The target is a helix-turn-helix transcriptional regulator from Nisaea.

Target sequence: MTSGEFKKLRKFLKLSQKEMAEALGLKRRMIQYYEKGERDGESLDIPKAVELACYALAAGVREYTFVAPKSPPKRAEISAL

Starting antibody Fv, numbered sequentially along VH and along VL: VH: EVQLQQSGPGLVKPSQTLSLTCAISGDSVSSTSASWNWIRQSPSRGLEWLGRTYYRSSWRNDYAVSVKSRITINPDTSKNQFSLQLNSVTPEDTAVYYCARIQIPLNLLGDEEPKVVWGQGTMVTVSS VL: QAVVTQPASVSGSPGQSITISCTGTSSDDENPNFVSWYQQHPGKAPKLIIYEDDERPSGISYRFSGSKSGNTASLTISGLQAEDEANYYCSSYVNGLSFGGGTKVTVL

Co-folded model of the target and the binder:
């Protein structure tokens, strides 16, 4: 996920940076750094955990609401390597 | 505990090179969480950041625009030090020079506080 | 060249609150310019007292508070004490680390 994609998602969801921070459980300054792609001149990548949390926001998920399916999903192939 | 100890001459003639050294104890100059800065202070200009050196996958330098053509900041990993060289000095370069370690937090949540450690300061006079 | 502007001096009596302004700290959702504040007593190196506009490092008195609104950051010292007599500098990262001109605080 790029800094540009992060910003586009926030704008699409019509969230302020403060609201996005609250939705992700992060400090507001981290939203600003991710959207800028740097912190005080140093490059900053969006962590995998944040990327997956952004996917959940895009899908309309705001908090944990897991309901077990009748059968568990298959384990991802990449976890076996 | 991190401590910074400065050394270098306090008197430099105009047109010469100002050279200062900052010795580090309690941390490595190669620390990936810190940057190694030079800041000077004069009555006429107050506090002025000159530049920094730091290691992130490779060595990087950032220099203030006002001195970029004259400044070099180098790490010395074998001595655990970093240095300032400022070429072609004039009386306007007369100041107290500080080295400083600024810690940049790398945590995911961004809730760690920055830490700033200063050297003792070196008064440098540029005079004939 | 200073990117930010501070008053040259501010004074107050013991027990009063004073505020030091730092103007030119442009802050929006696209370009955050976080402000830090440093205290410097004569003959000493500066000491960080506020970072990221309003956060206090460990060991800094609650009498020191920071805020920012629009293009202006503010440092407030409540319950003014004689030991607060010092120079105060705001700073931000704009093409490198930038400092204001400093404000001398006098306790009357």

All structures and binding outcomes here are predicted by computer, not measured.

What happens in the first trial, when VH D111Q and VL Y93N are made together in the starting design?

Prediction: The pair is predicted to impair binding, so the starting design remains the template, the best design so far. In the template, VH Asp111 only grazes the target's Lys27 and Arg29, while VL Tyr93 rests against its loop residues Asp40 and Gly41. The variant cannot be placed reliably on the target. Losing either a negative charge near basic residues or a ring against the loop could be responsible.

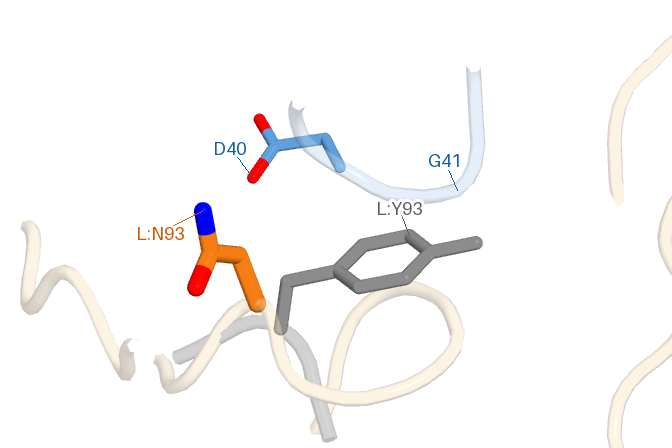
VL Y93N near target Asp40 and Gly41, with the variant laid onto the earlier design's pose; in close-ups the old side chain is gray, the new one orange and target residues blue. These views use one predicted model apiece and draw its polar contacts as dashes; some don't hold up in repeat predictions, and the text doesn't count them.

How does VL F34S, a small polar side chain in place of a ring in CDR-L1, affect the design?

Prediction: Binding is predicted to stay about the same, and the template stands. VL Phe34 lies against Arg29 and Tyr33 on a target helix, whereas serine only brushes them and Asp40. VL Glu55 loses its salt bridge to target Arg29, but VL Asn31 gains a hydrogen bond to target Lys36, and CDR-H3 adds packing on the target loop. These gains may offset the missing ring.

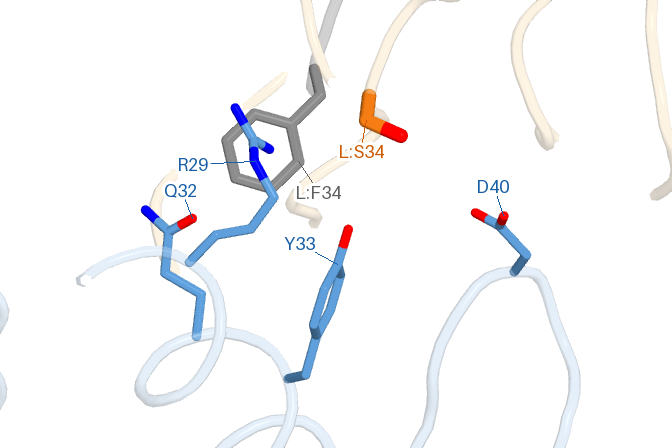
VL F34S with target Arg29, Gln32, Tyr33 and Asp40.

What if the same position takes a tyrosine, VL F34Y?

Prediction: This change is predicted to leave binding much as it is, so VL Phe34 stays. Tyrosine adds a hydroxyl to the ring that meets target Arg29 and Tyr33. The variant's position on the target is uncertain, however, so we cannot say whether that packing survives.

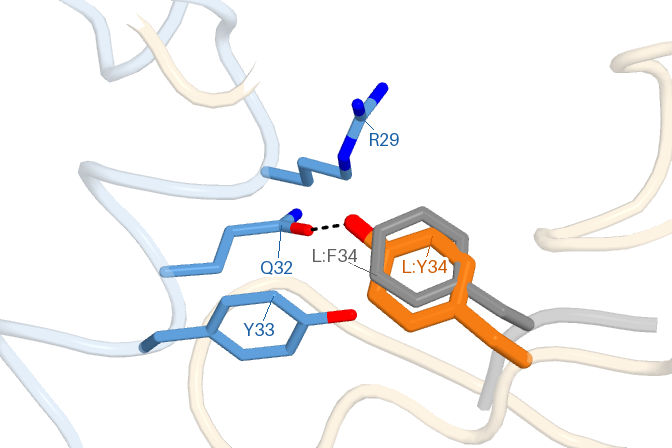
VL F34Y with target Arg29, Gln32 and Tyr33.

Where does combining VH R52H with VL F34S lead?

Prediction: Together they are predicted to impair binding, and neither is kept. VH Arg52, in CDR-H2, hydrogen-bonds to the backbone of target Asp40, and VL Phe34 covers target Arg29 and Tyr33. No dependable arrangement emerges for the variant. Since VL F34S alone makes little difference, suspicion falls on the histidine, which is shorter than arginine, usually uncharged, and may not reach the loop.

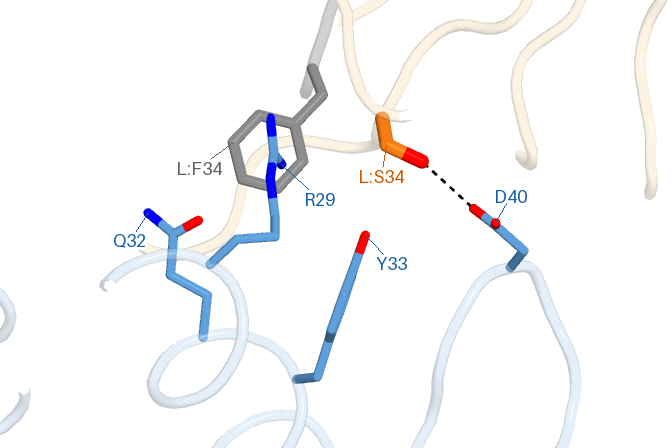
VL F34S with target Arg29, Gln32, Tyr33 and Asp40.

What does VH R56T, further along CDR-H2, do?

Prediction: The threonine is predicted to impair binding, and the template is retained. VH Arg56 forms a salt bridge with Glu42 in the target loop. Threonine has neither the charge nor the length for that, and the variant finds no reliable placement. As this is the only change, we can infer that the salt bridge probably helps hold the antibody in position.

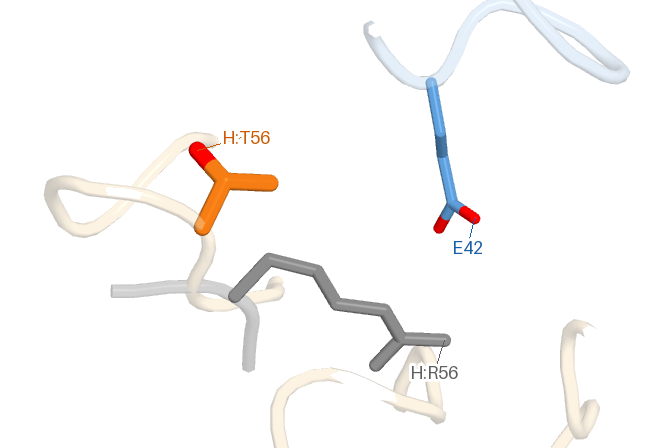
VH R56T with target Glu42.

How do two new aspartates, VH G110D and VL E30D, fare?

Prediction: Little change in binding is predicted, and the pair is not carried forward. The backbone hydrogen bond from VH Gly110 to target Arg29 gives way to a glancing contact between VH Asp110 and target Met30. VL Glu30 bridges to target Lys7 and Lys11, but the shorter aspartate reaches only Lys7. Meanwhile VH Leu108 moves from target Pro47 onto Met30, Tyr33 and Tyr34, where hydrophobic packing may compensate.

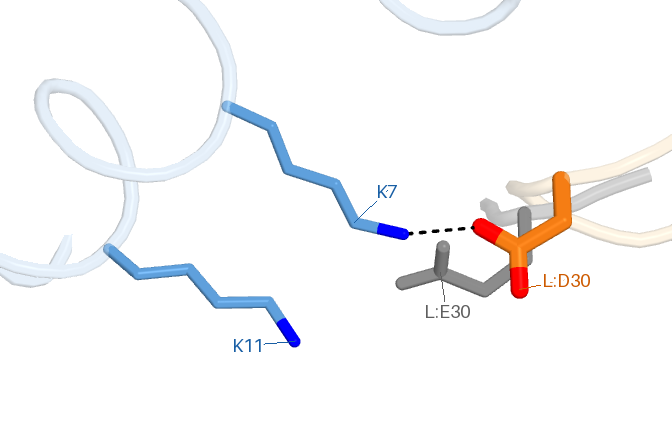
VL E30D with target Lys7 and Lys11.

What comes of a long, positively charged side chain in CDR-L1, VL F34R?

Prediction: The change is predicted to improve binding, and this variant becomes the template. Like the phenylalanine, VL Arg34 lies against target Arg29; it gives up the packing on Tyr33 but adds a hydrogen bond to Gln32. Nearby, VL Glu30 gains a salt bridge to target Arg10, along with packing and a backbone hydrogen bond at Gln17. VL Asp29 stops packing against that glutamine, and VL Glu52 loses its salt bridge to target Arg29. Arginine can both pack with its stem and bond with its tip, and this, together with the resettled loop, may outweigh placing like charges side by side.

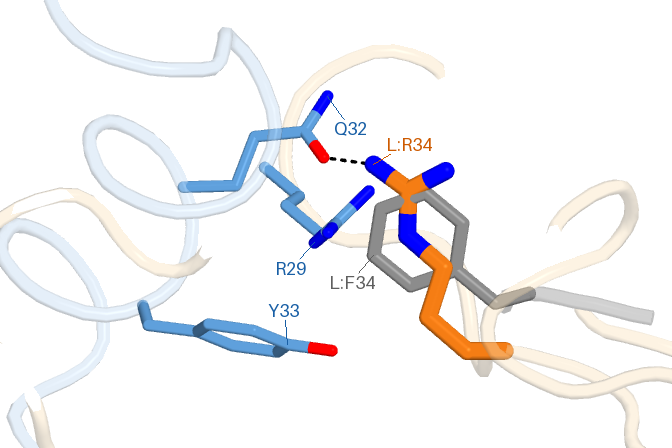
VL F34R with target Arg29, Gln32 and Tyr33.

How does this template respond to VH I104R with VL P32L?

Prediction: These changes are predicted to impair binding severely, and both are dropped. VH Ile104, in CDR-H3, sits against target Arg39 and Asp40, and VL Pro32 against target Gln32. The variant has no trustworthy placement. An arginine could crowd or repel target Arg39, and removing a proline could loosen CDR-L1, but the trial cannot separate these possibilities.

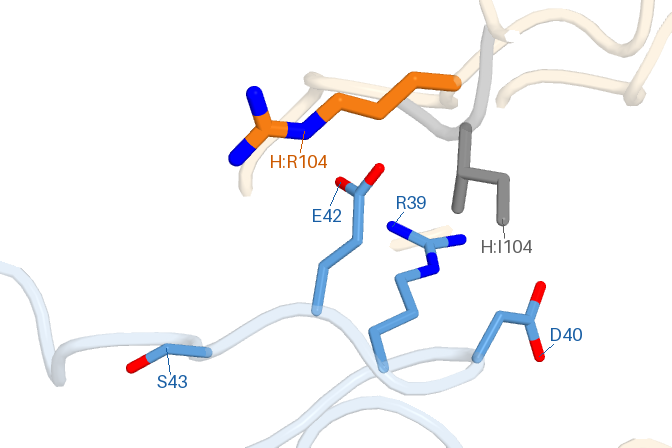
VH I104R with target Arg39, Asp40, Glu42 and Ser43.

What is the effect of VH Y54R together with VL R34H?

Prediction: The design is predicted to bind about as well as the template, which stays. VH Tyr54 rests on target Glu42, and arginine keeps that contact while adding a salt bridge. VL His34 preserves the packing on target Arg29 and the hydrogen bond to Gln32, and also meets Tyr33. Against this, VL Glu30 loses its bridge to target Arg10, and VH Gly110 its backbone bond to target Arg29. Gains and losses appear to cancel.

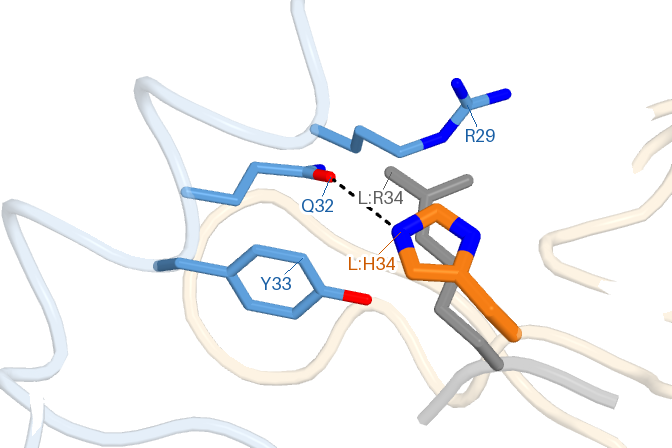
VL R34H with target Arg29, Gln32 and Tyr33.

And if VH Y54R is paired with VH P114I?

Prediction: This combination is predicted to improve binding, and both changes enter the template. VH Arg54 again adds a salt bridge to the packing on target Glu42. VH Pro114 has no lasting contact with the target, whereas isoleucine lies against Arg39, whose long stem offers a nonpolar surface. Elsewhere in CDR-H3, VH Leu106 gains target Glu42, VH Leu108 trades target Pro47 for Met30 and Tyr33, and VH Gly110 loses its bond to target Arg29. Both changes make chemical sense, but neither is tested alone, so the credit belongs to the pair.

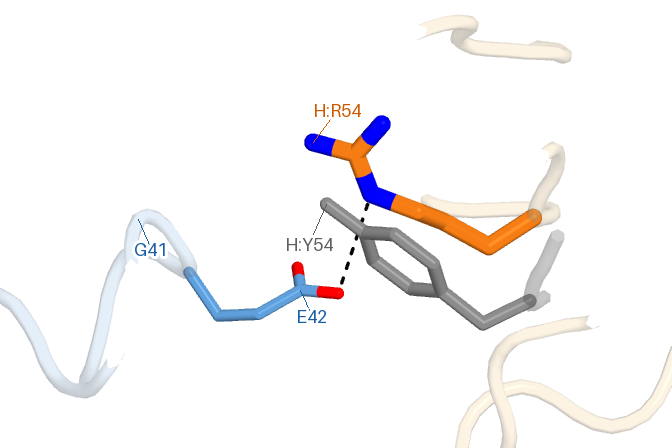
VH Y54R with target Gly41 and Glu42.

What follows from VL D29V, which swaps an acid for a hydrophobic side chain?

Prediction: Valine is predicted to impair binding sharply, so VL Asp29 stays. The aspartate forms a salt bridge with target Arg28 and makes backbone hydrogen bonds with Arg28 and Gln32. Valine holds no steady contact, and the antibody shifts on the target. In CDR-H3, VH Ile104 slides from target Arg39 and Asp40 to Glu42, and VH Pro105 exchanges its backbone bond to target Arg39 for packing. The aspartate seems to anchor the orientation of the whole Fv.

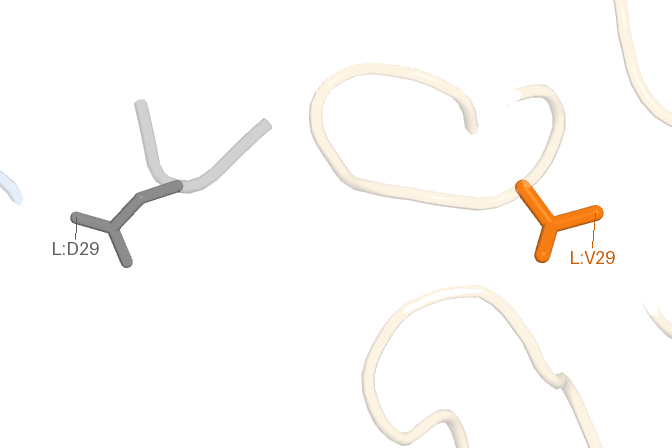
VL D29V, with the old binder laid onto the new pose.

What about two more hydrophobic replacements, VL E30L and VL Y93F?

Prediction: The pair is predicted to impair binding greatly, and the template is unchanged. VL Glu30, although close to the target's acidic Glu35, bridges to Lys7 and Arg10 and engages Gln17. Leucine keeps none of these contacts. VL Phe93 lies on target Asp40 and Gly41 just as tyrosine does. Further away, VH Leu108 loses target Tyr33, VH Leu109 loses target Val50, and VH Glu112 loses its bridge to target Lys27. The contacts point toward the missing glutamate, though neither change is isolated.

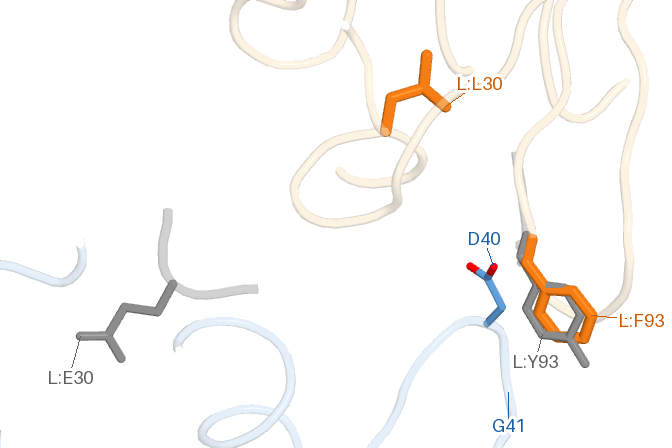
VL E30L and VL Y93F with target Asp40 and Gly41, the old binder laid onto the new pose.

What does VL Y93N do on its own?

Prediction: Asparagine here is predicted to impair binding, so VL Tyr93 remains. The ring's packing on target Asp40 and Gly41 is replaced by a hydrogen bond to Asp40. VH Arg52 loses its hold on target Asp40 and Glu42, and VH Leu108 leaves target Met30, although VH Arg54 and VH Ile104 gain contacts with the loop. A hydrogen bond is apparently a poor exchange for a broad ring against this turn, which may also help explain the first trial.

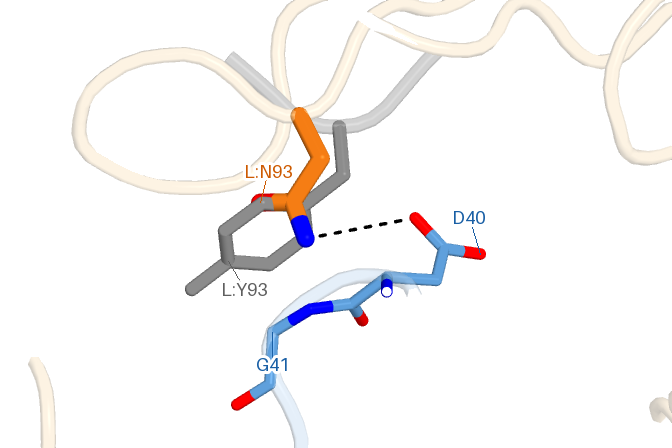
VL Y93N with target Asp40 and Gly41.

How does a charge reversal in CDR-H3, VH E112R, turn out?

Prediction: The reversal is predicted to improve binding and joins the template. VH Glu112 has a salt bridge to target Lys27, packing on Met30 and a backbone hydrogen bond with Arg39. Arginine keeps only the backbone bond and sits near the like charges of target Lys27 and Arg29, while VL Glu55 loses its bridges to both. These local contacts do not explain the gain. It may arise at the target loop, where VH Arg52 moves from the backbone of Asp40 to that of Gly41, VH Arg54 also bonds to Gly41, and VH Ile104 gains Glu42.

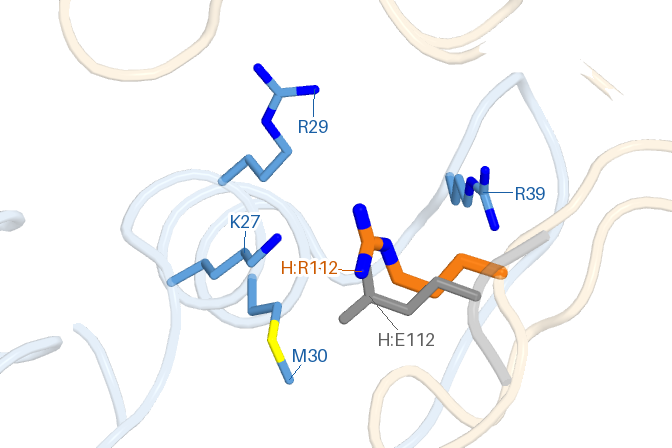
VH E112R with target Lys27, Arg29, Met30 and Arg39.

What happens with an arginine in CDR-H1, VH S35R?

Prediction: This change is predicted to impair binding heavily and is not kept. VH Ser35 only skims target Glu42. Arginine forms salt bridges with target Asp40 and Glu42 and bonds to the backbone of Arg39. Yet VH Arg52 and VH Arg54 both lose target Gly41, the former returning to Asp40, and VH Ile104 loses target Glu42. The bulky newcomer may displace neighbors that already fit the loop well.

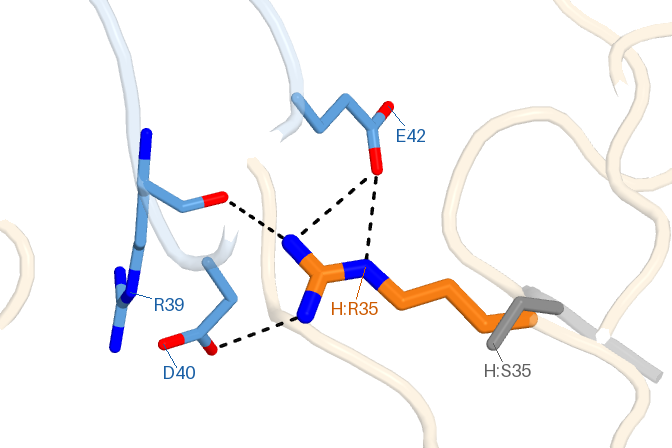
VH S35R with target Arg39, Asp40 and Glu42, the old binder laid onto the new pose.

The best design overall carries VL F34R, VH Y54R, VH P114I and VH E112R. It is predicted to bind far better than the starting design, with moderate confidence in the modelled interface.

Final sequence: VH: EVQLQQSGPGLVKPSQTLSLTCAISGDSVSSTSASWNWIRQSPSRGLEWLGRTRYRSSWRNDYAVSVKSRITINPDTSKNQFSLQLNSVTPEDTAVYYCARIQIPLNLLGDREIKVVWGQGTMVTVSS VL: QAVVTQPASVSGSPGQSITISCTGTSSDDENPNRVSWYQQHPGKAPKLIIYEDDERPSGISYRFSGSKSGNTASLTISGLQAEDEANYYCSSYVNGLSFGGGTKVTVL

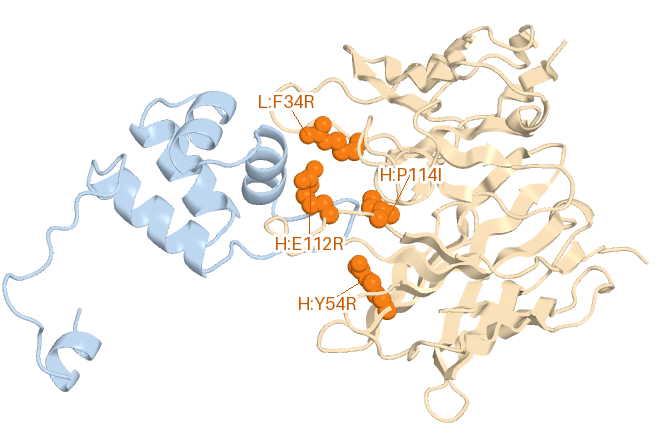
The whole final complex, with the target pale blue, the binder pale orange and side chains that differ from the start as orange spheres.

So what does this target want from a binder? At its loop from Arg39 to Glu42, the predictions favor arginines at VH 52, 54 and 56 facing Glu42, isoleucines at VH 104 and 114 against Arg39, and an aromatic ring at VL 93 over Asp40 and Gly41. On its basic helical surface, they favor acids at VL 29, for Arg28, and at VL 30, for Lys7, Arg10 and Lys11. VL 34 is tolerant but does best with arginine, reaching target Gln32. In the final model, leucines at VH 106, 108 and 109 cover the target's nonpolar side chains, including Met30, Tyr33, Tyr34, Leu44 and Val50.

The predictions argue against making the CDR-L1 acids hydrophobic, shortening VH Arg52 or VH Arg56, replacing the VL 93 ring with asparagine, and combining VH I104R with VL P32L. They also caution against judging by charge pairing alone: arginine is favored at VH 112 despite like charges nearby, and disfavored at VH 35 despite its new salt bridges.